Designing a minibinder for an archaeal thioredoxin

The target is a thioredoxin from Archaea: MASPVDVDENRLDGFLGDNPVAVIDFWGVSCMPCKVMDPLIDQLAEEYSGRCAFGKFRVDGKWKLVGRRYNVMSVPTLLVYKDGKNVKRMTGYSPRSTIKTLRDTIEALV

Starting binder: DNAEEEDQRRFERHSRRIRRKLRRRGSLDFFIEGAYIVGDAAYARVVNLRTKKTEVYRFDPRTDRLTLIQ

A model of the two together, with the target as the first chain:
Amino acid sequence: MASPVDVDENRLDGFLGDNPVAVIDFWGVSCMPCKVMDPLIDQLAEEYSGRCAFGKFRVDGKWKLVGRRYNVMSVPTLLVYKDGKNVKRMTGYSPRSTIKTLRDTIEALV
Amino acid sequence: DNAEEEDQRRFERHSRRIRRKLRRRGSLDFFIEGAYIVGDAAYARVVNLRTKKTEVYRFDPRTDRLTLIQ
């Protein structure tokens, strides 16, 4: 059983080091489309348990930090990593494409 | 995927239009929170990082119109 792991700027590097394929979901408390994505991300985390790790990064109070360090200027934002390198960035939520594209991206990496 | 590429371009255009509008108004520090697409329109909630006030914008790429809706 796998669930997304809460990460922050102090834990992210270790998380990426421990997980060759990882997805980081940047989200905020007032972000309604982030909430719509939550059950969909949970389903993917279960589906890819053992092959792709999922982390959630809360941006509230850290807006300037995530912009400077990760170039995340909006939420929701999904960053996909392979061996610690960011290989895909998806900004915003589109019902027709976001989850499908994420799944396709993960499949190409695992 | 063509749909993903199109949606990302819409988000980029929407973000660029919002950032341009805010900079002309003298707002230098903001974050886009809650970006999403419904049909052909994009929506975004913008947080002013100095005042913490928020605004919601709708962007219509067919008319290039940015509308403050909240």

All structures and effects on binding described here were inferred by computation, not observed in experiments.

The first candidate carried F11Y in the binder's first helix, where F11 rested against T91, G92 and Y93 of the target. It ranked far worse than the starting design. The complex could not be modelled with confidence, so its contacts offered no explanation. Tyrosine adds only a hydroxyl, and this surface may have no place for a polar group.

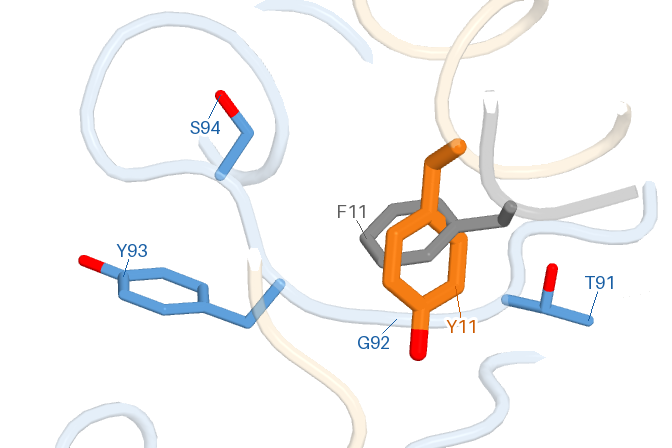
F11Y near target T91, G92, Y93 and S94, with the old side chain gray, the new one orange and target residues blue. Each close-up shows one of several predicted models, with close polar atoms joined by dashes; the text follows the consensus of the predictions, so the two can differ.

The next candidate combined A3Q and F31M. A3, in the same helix, touched target R96, while F31, on the first strand, lay among target V59, W63, V66, M73, S74 and V75. The pair was predicted to be very harmful, and no reliable placement emerged. A flexible methionine might fill that largely hydrophobic pocket less well than a ring, but A3Q could also have contributed.

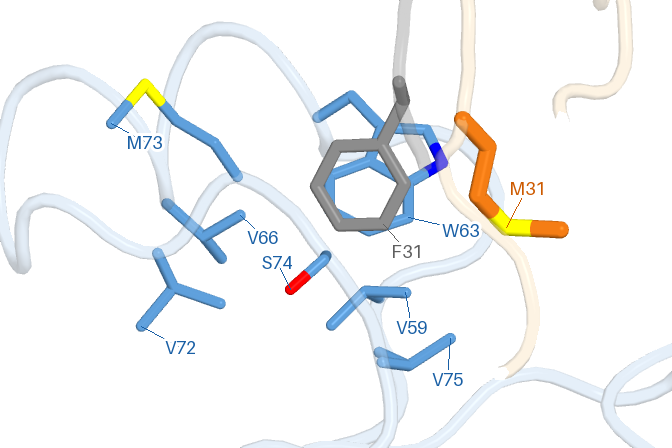
F31M with target V59, W63, V66 and V72 to V75.

F11E replaced the ring lying on target T91, G92 and Y93 with an acid. This candidate was a much poorer predicted binder, with an uncertain position on the target. Together with F11Y, it suggested that the site favors a nonpolar ring.

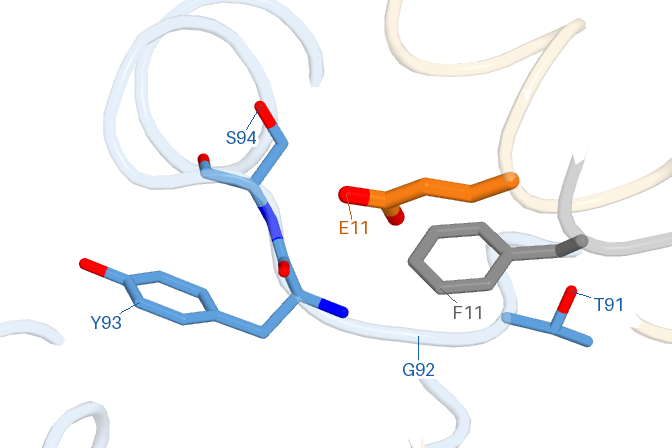
F11E beside target T91 to S94.

I32S changed a first-strand residue that touched target S74 and shared a backbone hydrogen bond with target V75. It ranked worse than the starting design. Serine kept both contacts and added a backbone bond to target M73, so lost contacts were not the explanation. Its smaller, polar side chain may have buried less surface or supported the strand less well.

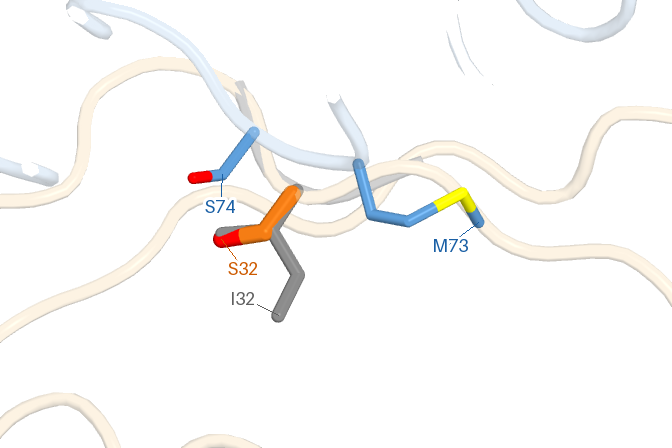
I32S beside target M73 and S74.

In a binder loop, D29Y replaced an aspartate that formed a salt bridge with target K64. The candidate was predicted to bind much more weakly, and its complex was too uncertain to interpret. Losing the charge pair is a plausible cause, as is crowding by the ring.

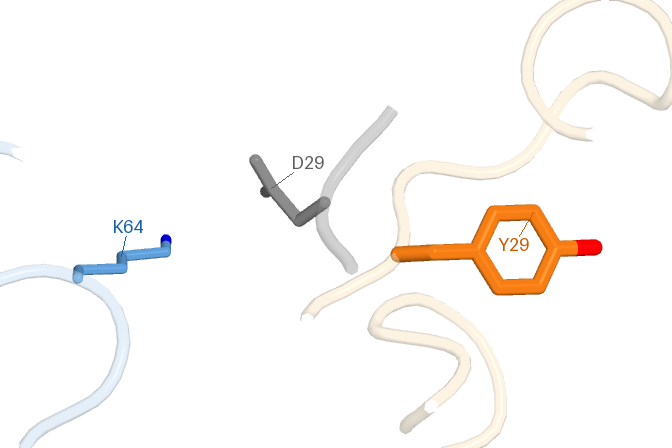
D29Y near target K64, with the variant laid onto the earlier design's pose.

G34N added a side chain to the first strand, where the glycine backbone hydrogen-bonded to target V75. The ranking fell sharply, and no dependable binding arrangement was found. Glycine permits close approach and unusual backbone angles, either of which this pairing may require.

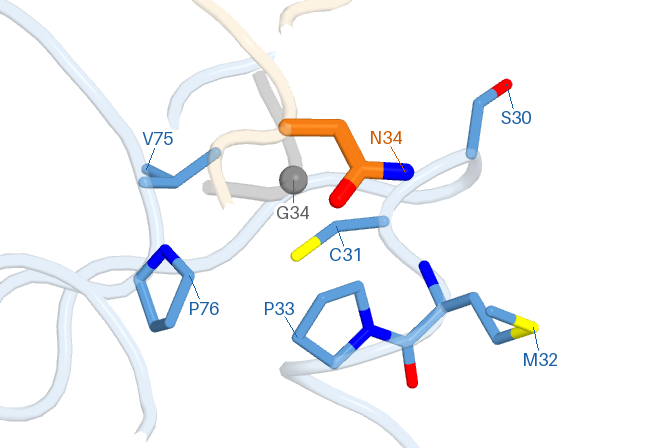
G34N with target S30 to P33, V75 and P76.

F31Y put a hydroxyl on the ring enclosed by target V59, W63, V66 and M73 to V75. The result was a poorer predicted binder. Tyrosine kept only the contact with W63, while binder Q8 lost a hydrogen bond to target T91 and binder K52 left W63. The pocket probably could not accommodate the longer, more polar side chain.

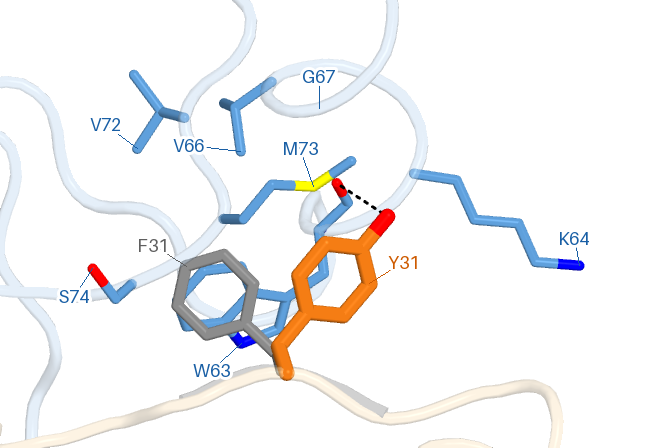
F31Y among target W63, K64, V66 and V72 to S74.

S15L altered a first-helix serine that had no consistent contact with the target. This candidate was predicted to bind more tightly and became the best design so far. Leucine reached target T91, probably extending the nonpolar patch formed by binder F11 one turn away. Contacts also shifted at the start of the helix: binder E5 took over from E4 in pairing with target K88, and E4 settled against target S97 and K100. Binder D1 and A3 lost their contacts.

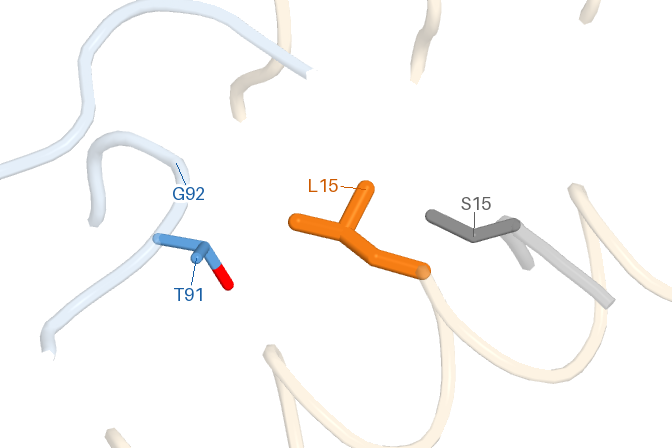
S15L beside target T91 and G92.

On this new background, E33R reversed a first-strand charge that sat near the likewise negative target D60. It ranked worse and was dropped. Arginine did form a salt bridge with D60 and a hydrogen bond to the backbone of target V29. However, binder K52 lost touch with target W63, and binder R10 came near the positive target R96. These changes may have outweighed the gain, a reminder that a new salt bridge need not improve a design.

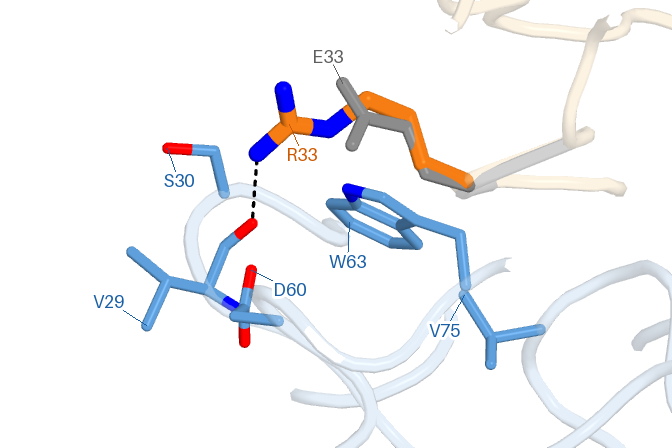
E33R with target V29, S30, D60, W63 and V75.

I32G removed the side chain that touched target S74, at a residue whose backbone now bonded to target M73 and V75. The mutation was predicted to be very harmful and left the binder's placement unresolved. Glycine probably made the strand too flexible, besides giving up side-chain contact.

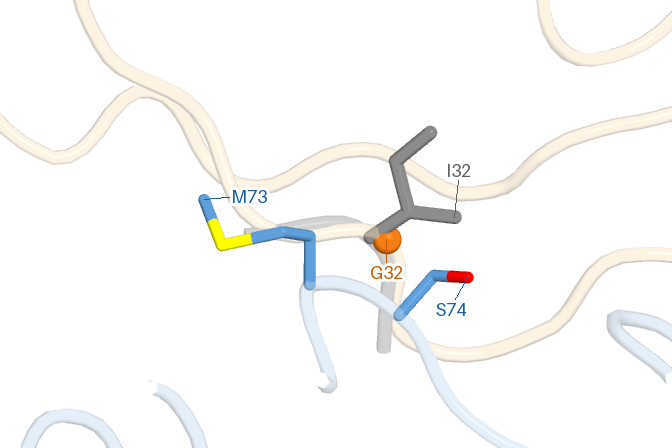
I32G beside target M73 and S74.

E4A and V47L came together. In the first helix, E4 lay against target S97 and K100, whereas V47, on the second strand, made no lasting target contact. The candidate ranked better, and both mutations entered the best design so far. A4 kept the old contacts and gained a hydrogen bond from its backbone to target T101, while L47 reached target W63. Alanine suits a helix and leucine could cover more of the tryptophan, but neither mutation was tested alone.

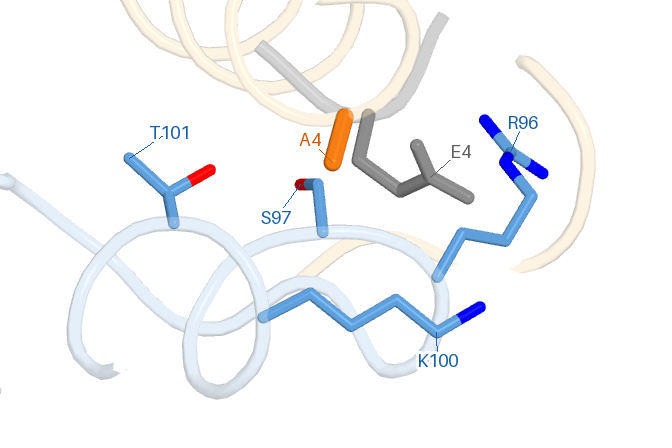
E4A with target R96, S97, K100 and T101.

F31Y was then tried on this background, where the phenylalanine touched target V72 as well as its earlier pocket neighbors. Predicted binding was weaker than for the best design so far. Tyrosine contacted only target W63 and M73, and binder L47 and L49 both came away from W63. The repeated result strengthened the inference that the hydroxyl fits this pocket poorly.

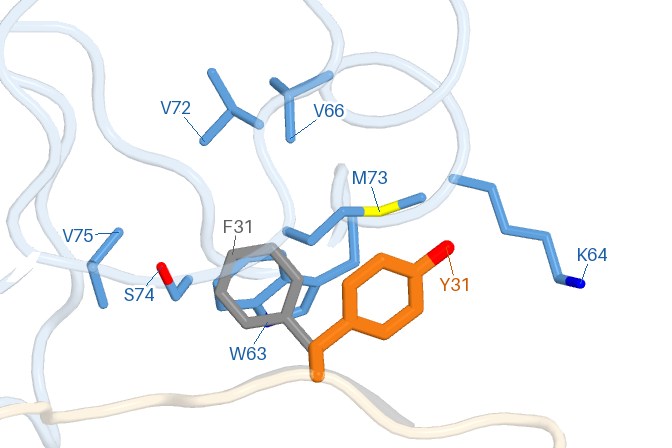
F31Y with target W63, K64, V66 and V72 to V75.

D7E lengthened a first-helix acid that formed a salt bridge with target R96 and hydrogen bonds with target S94 and S97. The mutation was predicted to be harmless, but brought no gain and was not kept. Glutamate lost the hydrogen bonds while retaining the salt bridge and lying against R96 and S97. The charge seemed to matter more than the exact reach.

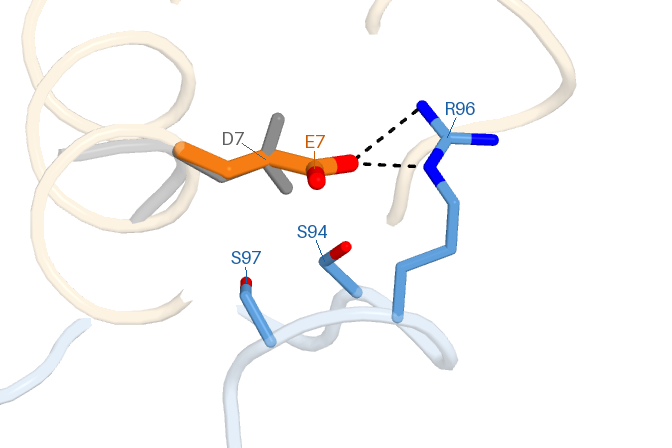
D7E with target S94, R96 and S97.

Another candidate paired E12W with E33L. In the first helix, E12 touched target M90 and T91 and hydrogen-bonded to the T91 backbone, while E33 only grazed target S30, C31, W63 and V75. This was a far poorer predicted binder. L33 met W63, but W12 found no stable contact, and binder A4 and Q8 lost hydrogen bonds to the target. The bulky tryptophan may have disturbed the helix's seating, although the blame could not be divided between the mutations.

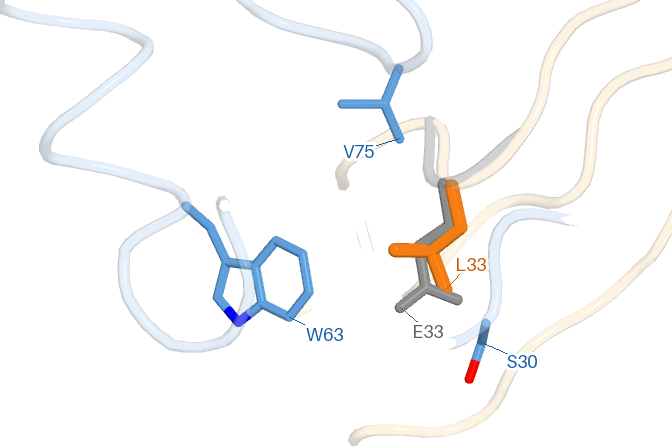
E33L with target S30, W63 and V75.

I32L swapped in an isomer at the strand position that touched target S74 and paired with the backbone of target M73 and V75. The ranking was essentially unchanged, and isoleucine stayed. Leucine preserved these contacts, though binder D7 lost its bonds to target S94 and S97. Set beside serine and glycine, this suggested a preference for a sizeable hydrophobic side chain, with some freedom of shape.

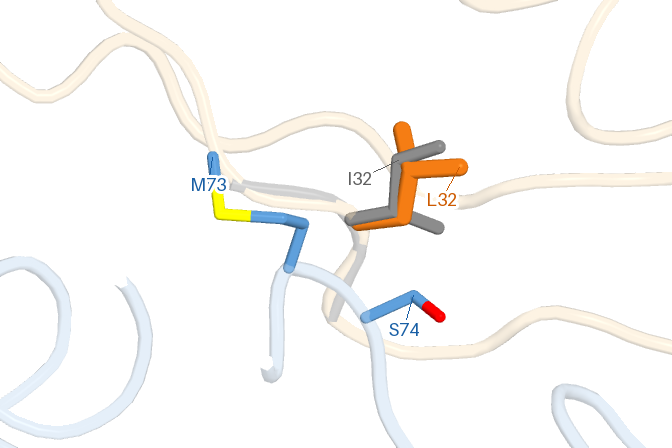
I32L beside target M73 and S74.

Q8D and L49E introduced acids at separate sites. From the first helix, Q8 touched target M90 and hydrogen-bonded to target T91, S97 and T98, while L49, in a loop, leaned on target W63 and K64. The candidate ranked far worse. D8 touched target M90 and T101 but made none of those hydrogen bonds, E49 scarcely reached W63, and binder D7 let go of target S94 and S97. Aspartate is shorter than glutamine and lacks its donor group, and glutamate is a poor cover for a tryptophan, so either could have been responsible.

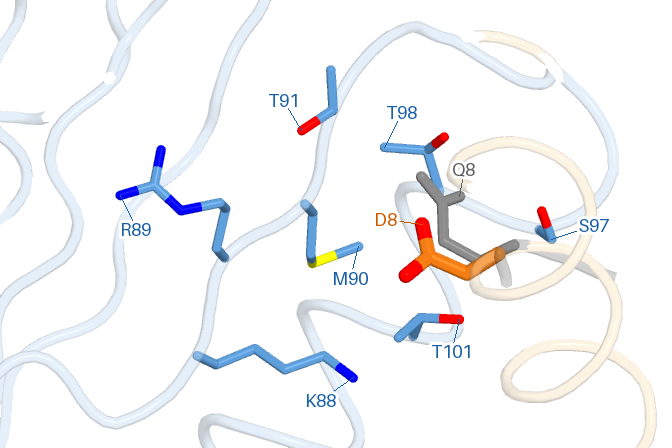
Q8D with target K88 to T91, S97, T98 and T101.

A4N and E12H both fell in the first helix. A4 touched target S97 and K100 and bonded through its backbone to target T101, while E12 contacted target M90 and T91. Predicted binding stayed about the same, and neither mutation was carried forward. N4 kept S97 and K100 but lost the backbone bond, and H12 still hydrogen-bonded to the T91 backbone. Binder Q8 gave up its bonds to the target backbone. These positions appeared fairly tolerant, unless opposing effects cancelled.

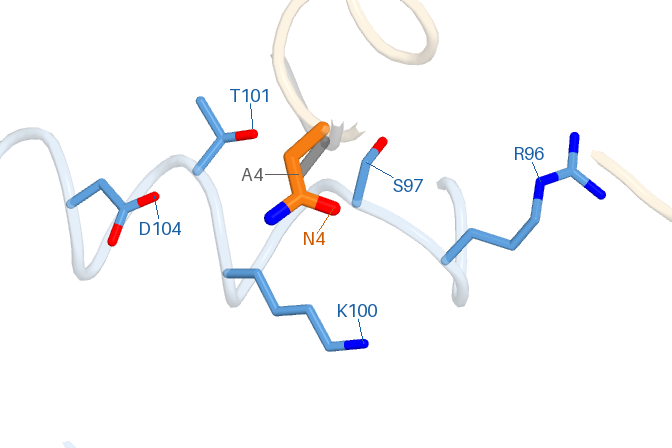
A4N with target R96, S97, K100, T101 and D104.

I37A trimmed a first-strand residue that touched target S94 and shared a backbone hydrogen bond with target Y93. The candidate was predicted to bind more tightly and became the best design so far. Alanine retained both contacts. Binder D40 gained a salt bridge to target R96, while binder D7 lost its bonds to target S94 and S97. The smaller side chain may have let the following loop approach R96.

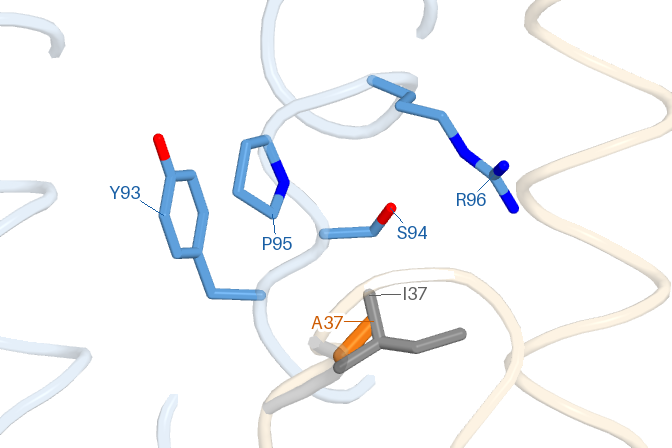
I37A with target Y93 to R96.

The best design overall carried E4A, S15L, I37A and V47L. It ranked far better than the start, and its interface was predicted with confidence.

Final binder: DNAAEEDQRRFERHLRRIRRKLRRRGSLDFFIEGAYAVGDAAYARVLNLRTKKTEVYRFDPRTDRLTLIQ

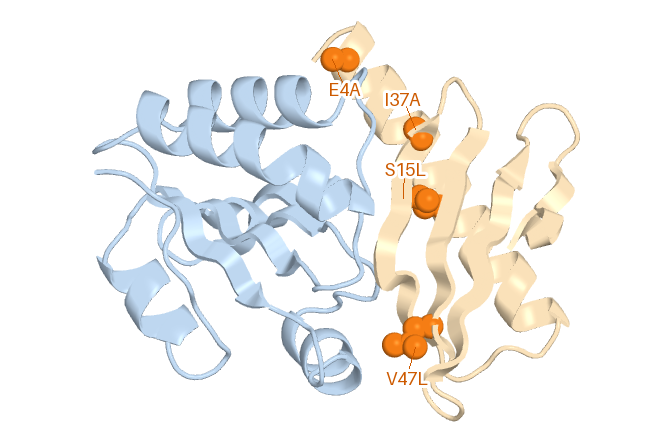
The whole final complex, with the target pale blue, the binder pale orange and side chains that differ from the start as orange spheres.

For this target, the predictions favor a binder strand whose backbone, at positions 32, 35 and 37, pairs with target M73, V75 and Y93. Along it they favor phenylalanine at 31 in the pocket beside target W63, isoleucine or leucine at 32, glycine at 34 and a small alanine at 37. On the binder helix, they favor phenylalanine at 11 and leucine at 15 over target T91 to S94. Acids at binder positions 7, 29 and 40 complement target R96 and K64. Glutamine at 8 for hydrogen bonding and leucines at 47 and 49 against target W63 also appear suitable, though they were changed only in combinations.

The predictions argue against adding a hydroxyl to either phenylalanine, placing an acid at binder position 11, shrinking 32, enlarging 34 to asparagine, or replacing the acids at 29 and 33 with tyrosine and arginine, respectively.